Ranking minibinder mutants against a glutaredoxin

The target was a glutaredoxin from the spotted fever group.

Target sequence: MLENKSFKFIENEIKNNKVALFMKGTKESPACGFSGTVVAILNKLGVEFRDINVLFDAELREDLKKFSDWPTFPQLYINGELVGGCDIVRELYQSGELEKMLKAYTR

Starting minibinder: PPFTPEQEREMIERIQALLKAKEFDEAHRYLRIMARKAAGSDRKVIRAGFKALRDARIAAGEPPGDGEDQ

A model of the two together, with the target as the first chain:
């Protein structure tokens, strides 16, 4: 079967990093408020994570939407599975569930 | 615990009814509440609900509500 180069990259990133965030900008300089909110949450929880700035690669950005069947950024992956974007991540943070998910896999 | 099959069915029916009625803010509020209760495999149906809401808003000519421009 034909392999999409972006899909291979995405698969490797989410396989090799227990916490991966595909975002607009970088974790040091988020480019949008939604991405910044997720970064702030992860930093507050003390979680090490891999950030991938989709603004540098238009093909990756579009292919991520196909790969995940999720049309927006940020996209947070934990242990290879999409958790969601900012709305879902914020709700899980407020409930304490996100911290539980991350403690199981980060330390 | 994960949603029972009956809970999942009721949630899907309510979301579909709210979207058909174009009650997008109420559908969004309901989805956020259900996202807080979701566990494991439930997250897939929750993500499908948020996607359906975004698609329905776009089809109605409204802003999608979240995403790429912030």
């Amino acid at each position: 079967m034909l392999e999409n180069k972006s899909f291979k990259f995405i698969e490797n990133e989410i396989k090799n990093n227990k916490v991966a965030l595909f975002m607009k900008g970088t974790k040091e300089s988020p480019a949008c408020g939604f991405s910044g909110t997720v970064v702030a949450i992860l930093n507050k929880l003390g979680v090490e994570f891999r950030d991938i700035n989709v603004l540098f690669d238009a093909e990756l950005r579009e292919d991520l939407k196909k790969f995940s069947d999720w049309p927006t950024f940020p996209q947070l992956y934990i242990n290879g599975e999409l958790v969601g974007g900012c709305d879902i991540v914020r709700e899980l943070y407020q409930s304490g569930e996100l911290e539980k998910m991350l403690k199981a896999y980060t330390r | 615990p994960p949603f029972t099959p009956e809970q999942e069915r009721e949630m899907i029916e309510r979301i579909q009814a709210l979207l058909k009625a174009k009650e997008f803010d109420e559908a969004h509020r309901y989805l956020r509440i259900m996202a807080r209760k979701a566990a494991g495999s439930d997250r897939k149906v929750i993500r499908a609900g948020f996607k359906a809401l975004r698609d329905a808003r776009i089809a109605a000519g409204e802003p999608p509500g979240d995403g790429e421009d912030q």

All structures here, and every call on whether a mutation helped, hurt or left binding alone, were computed rather than measured.

The first mutant was R43I, and its predicted binding was far stronger than that of the starting design, which could not be placed reliably on the target. I43, on binder helix 3, settled against target V83, L92 and M101. A branched hydrocarbon suits such a greasy patch, whereas arginine would presumably have had to bury its charge there. R43I became the parent.

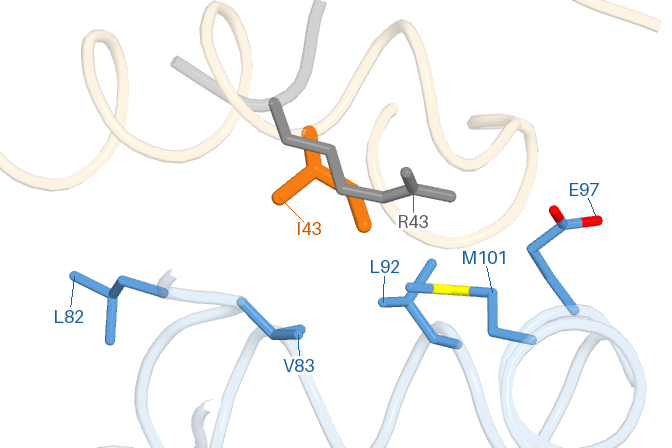
R43I, with the old side chain in gray, the new one in orange, and target residues including V83, L92 and M101 in blue. Here and below, any dashes link polar atoms that lie close in one sampled model; the discussion ignores those that don't recur across predictions.

With R47G, predicted affinity was far lower than the parent's. R47, one turn further along helix 3, had lain across target W70, L82, V83 and I88 and hydrogen bonded to the L82 backbone. Glycine only grazed W70 and I88. New contacts elsewhere, such as binder K51 on target W70, apparently could not replace a long side chain that supplied both packing and a polar anchor.

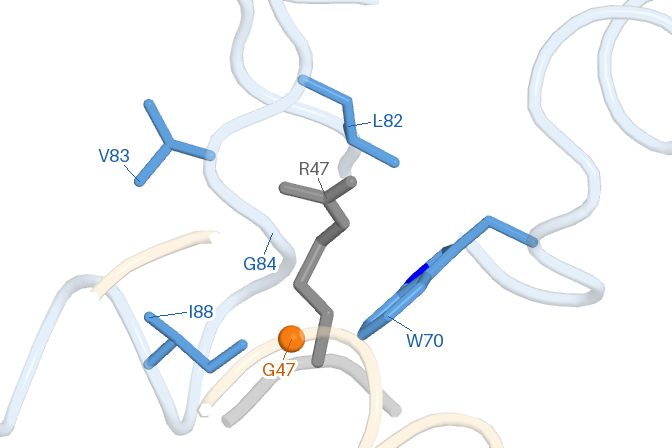
R47G beside target W70, L82, V83 and I88.

E68D gave roughly no change in predicted affinity. In the binder's C-terminal loop, E68 had packed against target F34, T72, G85 and C86, with hydrogen bonds to T72 and the backbone of C86 and D87. The shorter aspartate kept only glancing contacts. It also no longer sat near the negative charge of target D87, which may have compensated, but the contacts do not really explain the tie. The parent kept E68.

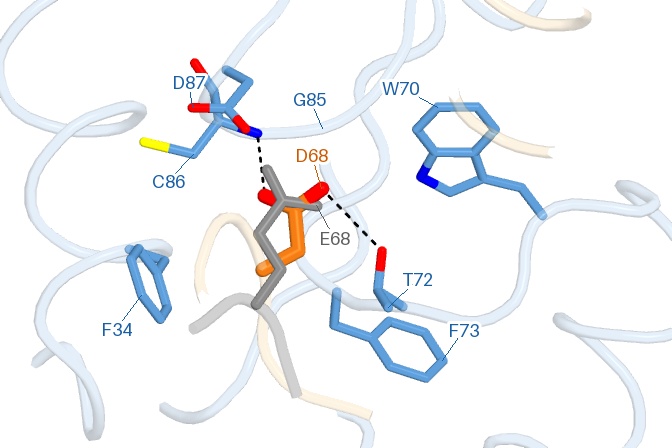
E68D with target F34, T72, F73, C86 and D87.

Relative to the parent, R47V+Q70R greatly weakened the modelled association. No dependable binding mode remained. Valine cannot reproduce the reach of binder R47 or its hydrogen bond to target L82, while Q70, at the binder's end, had made backbone hydrogen bonds with target K24 and R61. The glycine result makes position 47 a suspect, but Q70R was not tested alone.

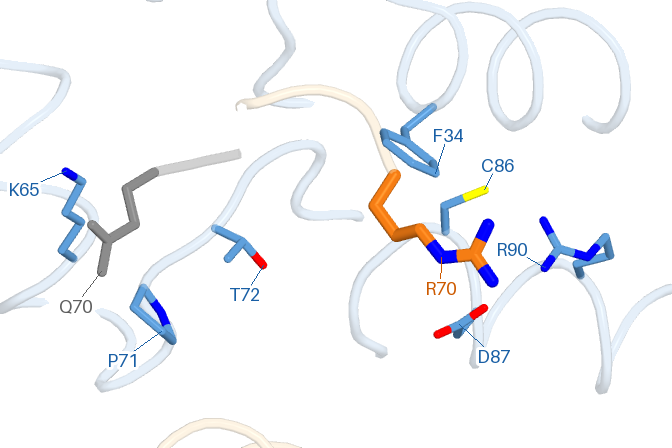
Q70R, overlaid on the parent's pose, near target F34, K65, P71 and T72.

For A35Y+E68D, binding was predicted to deteriorate sharply. The model could not settle on a complex. A35, on binder helix 2, had rested against target E91. Since E68D alone had been about neutral, the tyrosine was the likelier cause, perhaps because its ring needed more room than the helix had there.

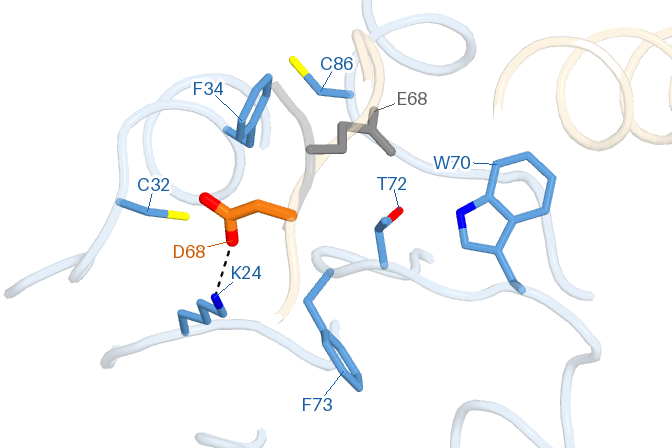
E68D in A35Y+E68D, with target K24, F34, T72 and C86.

The next mutant, E68R, had weaker computed binding than the parent. Arginine touched only target F34 and gave up the glutamate's hydrogen bonds. Reversing a charge next to target D87 might look attractive, but no salt bridge formed. Given that aspartate was tolerated, this site seems to prefer an acid, or at least to have little use for a long, positive side chain.

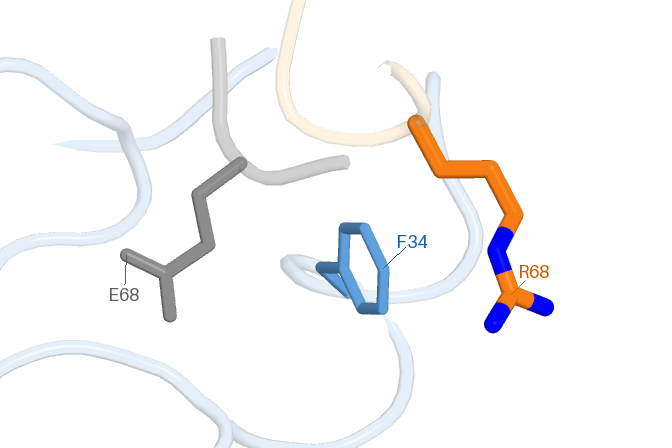
E68R next to target F34, with the parent overlaid on the mutant's pose.

A35D had far lower predicted affinity than the parent. It yielded no convincing docked arrangement. In the parent's geometry, the mutation would replace a methyl group touching target E91 with a carboxylate, so charge repulsion and the cost of stripping away water are both reasonable explanations.

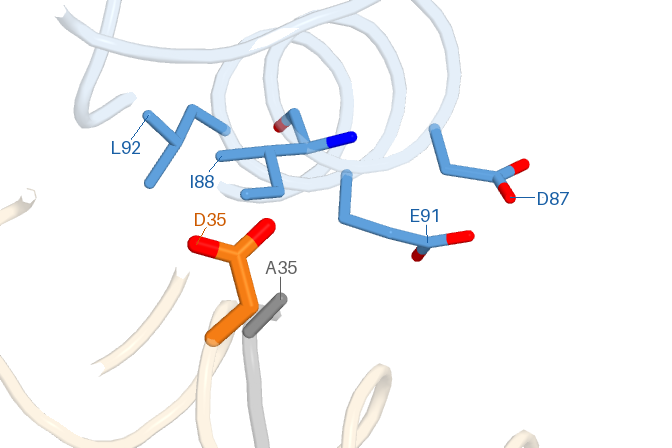
A35D, overlaid on the parent's pose, among target D87, I88, E91 and L92.

G40Y+R47F produced a large loss in predicted affinity. On helix 3, Y40 retained the backbone hydrogen bond to target E97 and added packing on M101. Binder F47 still covered target W70, L82 and I88, but traded V83 for G84 and lost the hydrogen bond to the L82 backbone. That suggests bulk alone is not enough at 47, although the pair leaves the blame unresolved.

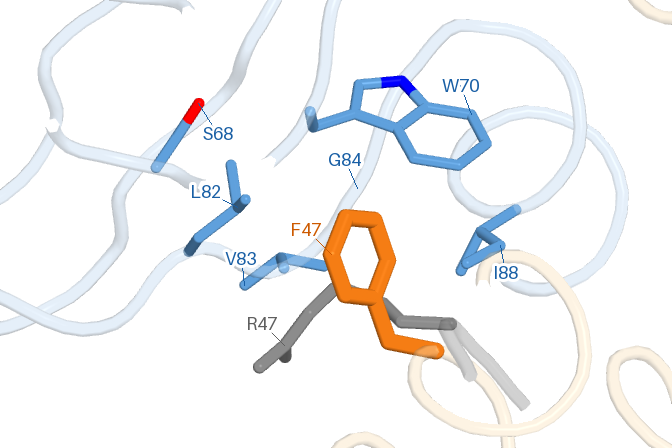
R47F with target W70, L82, V83, G84 and I88.

Compared with the parent, R36Y+I46M severely weakened the predicted association, leaving no trustworthy complex. R36, on binder helix 2, had formed a salt bridge with target E91 and leaned on Q94, while I46, on helix 3, had sat against target I88. Tyrosine lacks the charge for that bridge, and flexible methionine may fit I88 less snugly. Either mutation, or both, could have been responsible.

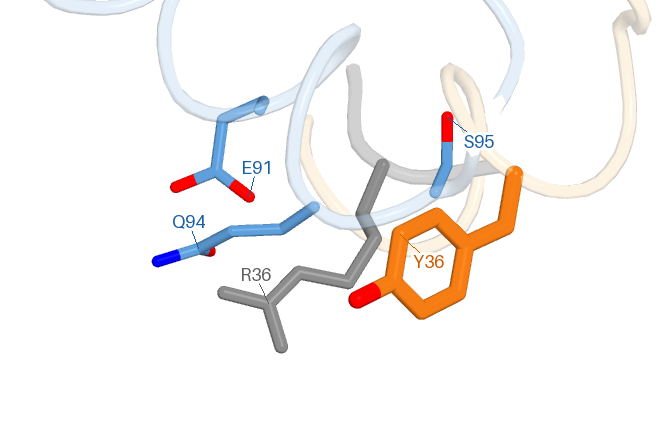
R36Y with target E91, Q94 and S95.

For G40R+D66P, binding was expected to improve. Binder R40 kept the glycine's backbone hydrogen bond to target E97 and added packing on M101 and a salt bridge with E81. In the binder's loop, D66 had pressed a negative charge against target D87, which the neutral proline merely brushed. Either the added contacts or the relieved repulsion could have helped. Both mutations were carried forward, making the parent R43I+G40R+D66P.

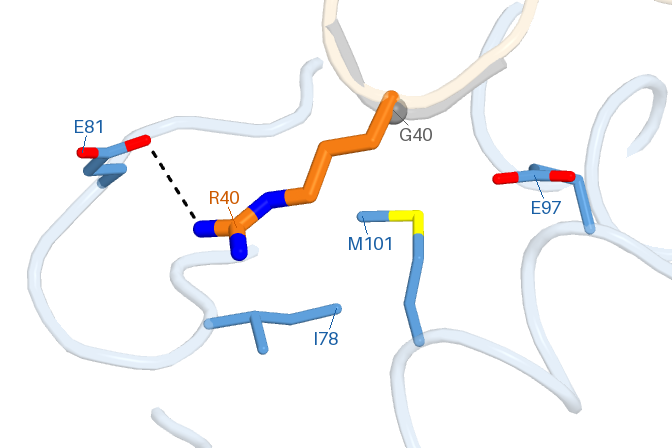
G40R with target E81, E97 and M101.

Q70N came next, and its computed binding was on par with the parent's. Asparagine made the same hydrogen bonds to target K24 and R61 as glutamine had. These ran through the backbone of the binder's last residue, which is probably why trimming the side chain by one carbon mattered so little. The parent kept Q70.

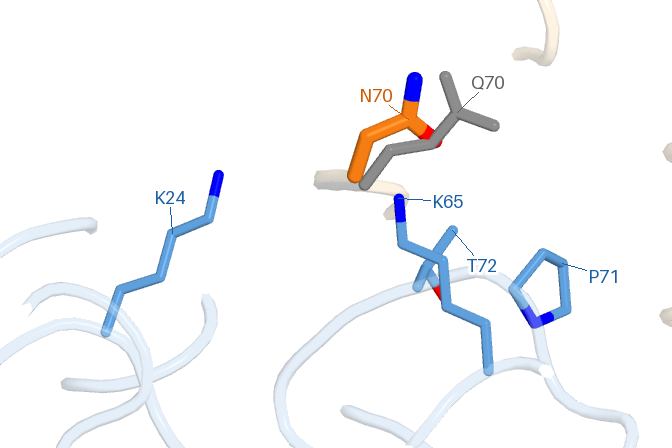
Q70N near target K24, K65, P71 and T72.

With R40E, predicted affinity was similar to the parent's. Glutamate preserved the backbone hydrogen bond to target E97 and the contact with M101. The salt bridge to target E81 disappeared, as did a backbone hydrogen bond from binder R36 to target S95. Tolerance of a full charge reversal suggests that the bridge was worth little, and that the earlier gain owed more to covering M101 or to D66P. R40 stayed.

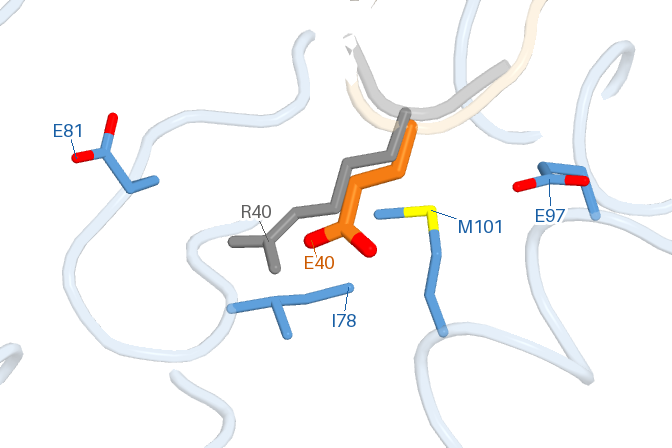
R40E with target E81, E97 and M101.

M34E+G67D brought a loss in predicted affinity. Position 34, on binder helix 2, made no lasting contact with the target as either methionine or glutamate. In the loop, G67 had skimmed target F34, C86 and D87, and aspartate placed a negative charge right against D87. Repulsion there is the simplest explanation, though an indirect effect of M34E on the binder cannot be excluded.

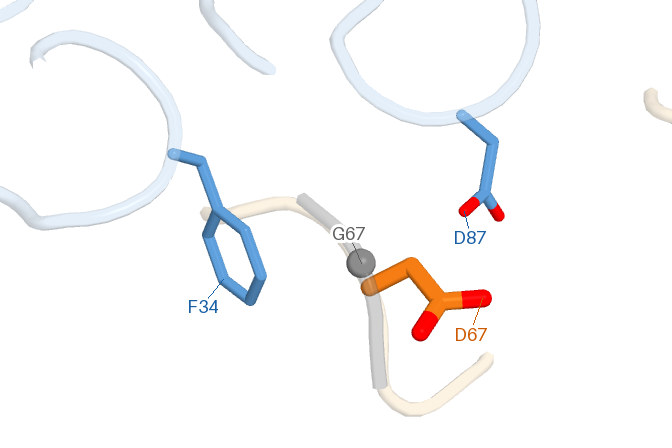
G67D beside target F34 and D87.

Against the parent, A35F+R54Y greatly weakened the modelled association. Binder F35 reached target I88 and L92 as well as the E91 that alanine had touched. On helix 3, R54 had contacted only target P71, whereas tyrosine lay on W70, P71 and T72 and hydrogen bonded to D87. Elsewhere, binder R32 exchanged packing on target E91 for a salt bridge, R40 gained a bridge to target E97, and R36 lost its contacts with target Q94 and S95. With so much gained, the contacts do not readily explain the drop. One possibility is that the ring at 35 wedged helix 2 out of place.

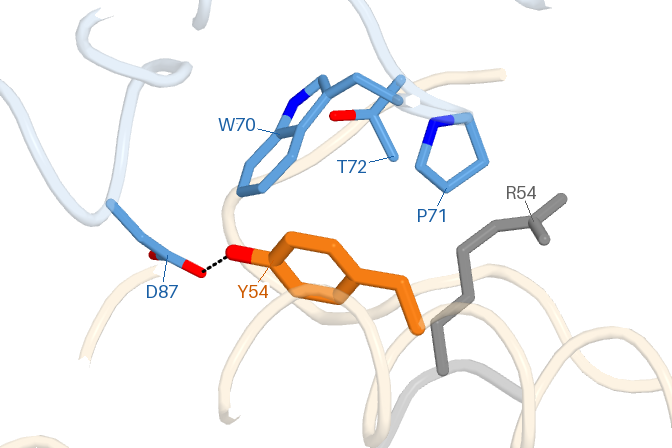
R54Y in A35F+R54Y, with target W70, P71, T72 and D87.

For F50D, binding was predicted to fall steeply, and the binder no longer found a reliable position. F50, in the middle of helix 3, had rested on target W70, D87 and I88. Aspartate would strip the cover from two hydrophobic residues and set a like charge beside D87, so it probably paid twice.

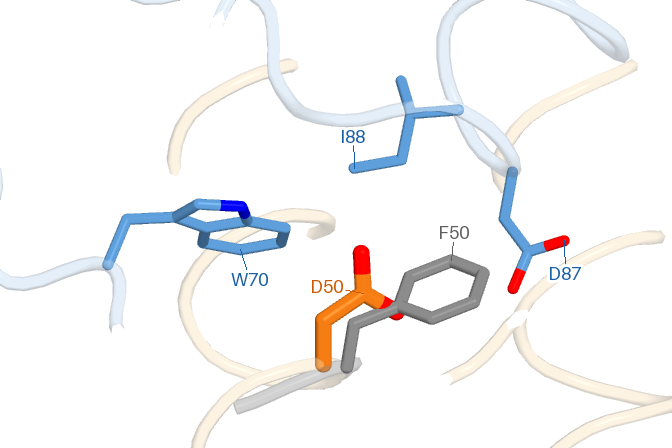
F50D, overlaid on the parent's pose, with target W70, D87 and I88.

F50V had much weaker computed binding than the parent. Valine still touched target W70 and I88 but fell short of D87, and binder R36 lost its backbone hydrogen bond to target S95. Being hydrophobic was apparently not sufficient. A small branched side chain buries less surface than a phenyl ring and is also less comfortable in a helix.

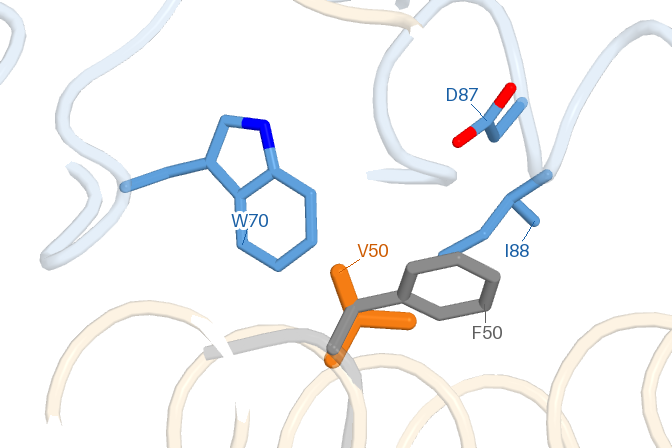
F50V with target W70, D87 and I88.

With A38N, predicted affinity was far below the parent's. A38, in the binder loop between helices 2 and 3, had only lightly touched target L92 and E97, and asparagine held no steady contact at all. Its neighbors changed more. Binder R40 lost its hold on target E97 and M101, R47 left target V83 and paired with E81, and binder D42 came close to the like charge of E81. The larger residue may have disturbed the turn that seats helix 3.

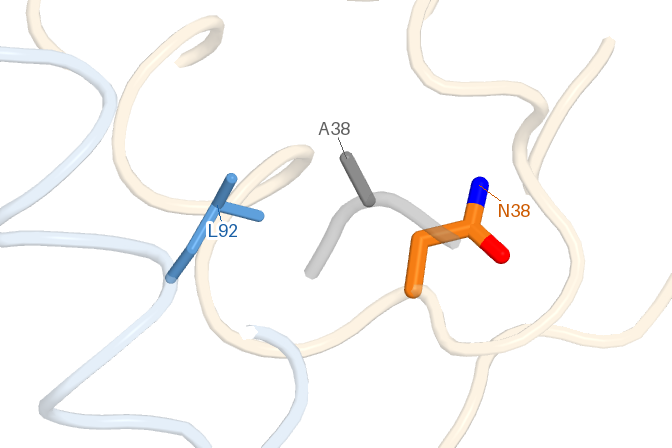
A38N near target L92.

F50S caused a large loss in predicted affinity. Of the phenylalanine's three target partners, serine kept only W70. Binder R47 also slipped off target V83, and the backbone hydrogen bond from R36 to target S95 was gone. Taken with aspartate and valine, this points to a need for a large nonpolar side chain at 50.

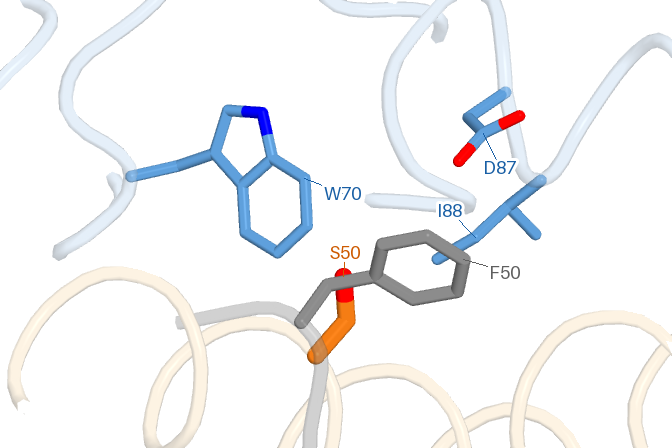
F50S with target W70, D87 and I88.

Relative to the parent, R54Y alone strengthened the predicted association. Where arginine had met only target P71, tyrosine again spread over W70, P71 and T72 and hydrogen bonded to D87, so both its flat ring and its hydroxyl seem to suit the site. Binder H28, K51 and P64 gained packing on target D87, W70 and T72, respectively, while F50 came off W70 and R36 lost its hydrogen bond to target S95. The mutation was kept. Its benefit here implicates A35F in the earlier pair, where one harmful mutation evidently masked a helpful one.

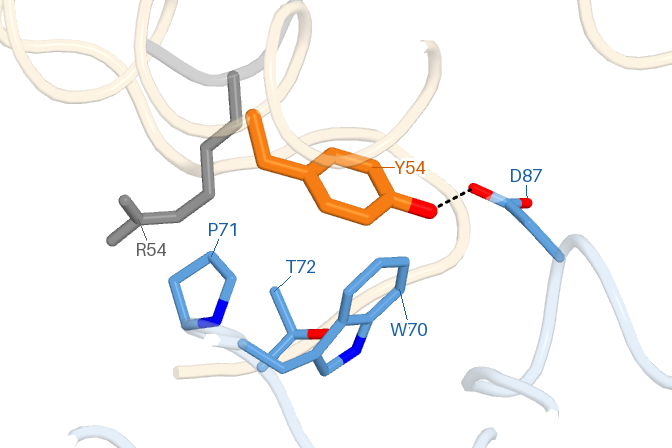
R54Y with target W70, P71, T72 and D87.

The best design overall was G40R+R43I+R54Y+D66P, which had a confidently modelled interface and far stronger predicted binding than the starting design.

Final minibinder: PPFTPEQEREMIERIQALLKAKEFDEAHRYLRIMARKAARSDIKVIRAGFKALYDARIAAGEPPGPGEDQ

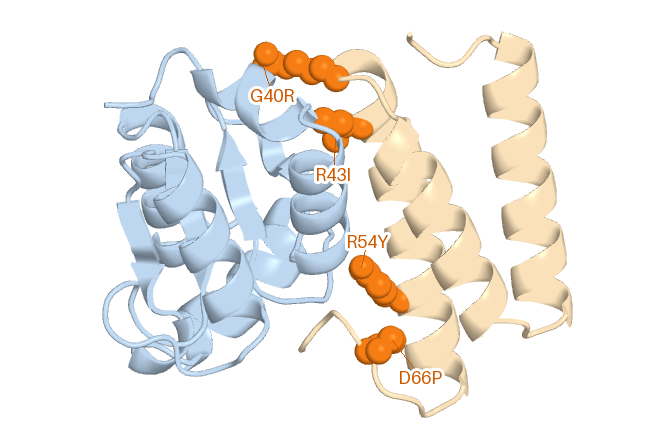
The final complex, with the target in pale blue, the binder in pale orange, and the side chains of G40R, R43I, R54Y and D66P as orange spheres.

Against this target, the predictions favor a binder whose helix 3 carries the interface. They call for a hydrophobic residue such as isoleucine at 43 against target V83, L92 and M101, and for arginine at 47, long enough to lie across target W70 and I88 and hydrogen bond to the L82 backbone. Further along, they favor phenylalanine at 50 over target I88 and tyrosine at 54 on the target loop from W70 to T72. Alanine is preferred at binder positions 35 and 38, where every larger residue tried came with a steep predicted loss. Binder R36 and I46 look worth keeping, although they were only changed together.

The predictions leave more freedom at binder position 40, which accepted either charge, at 70, which bonded through its backbone and accepted asparagine, and at 68, which accepted either acid. They argue against arginine at 43 or 68, against shrinking 47 or 50, and against an acid at 35 or 50, facing target E91 and D87. Less certainly, they also disfavor acids at binder loop positions 66 and 67, beside target D87.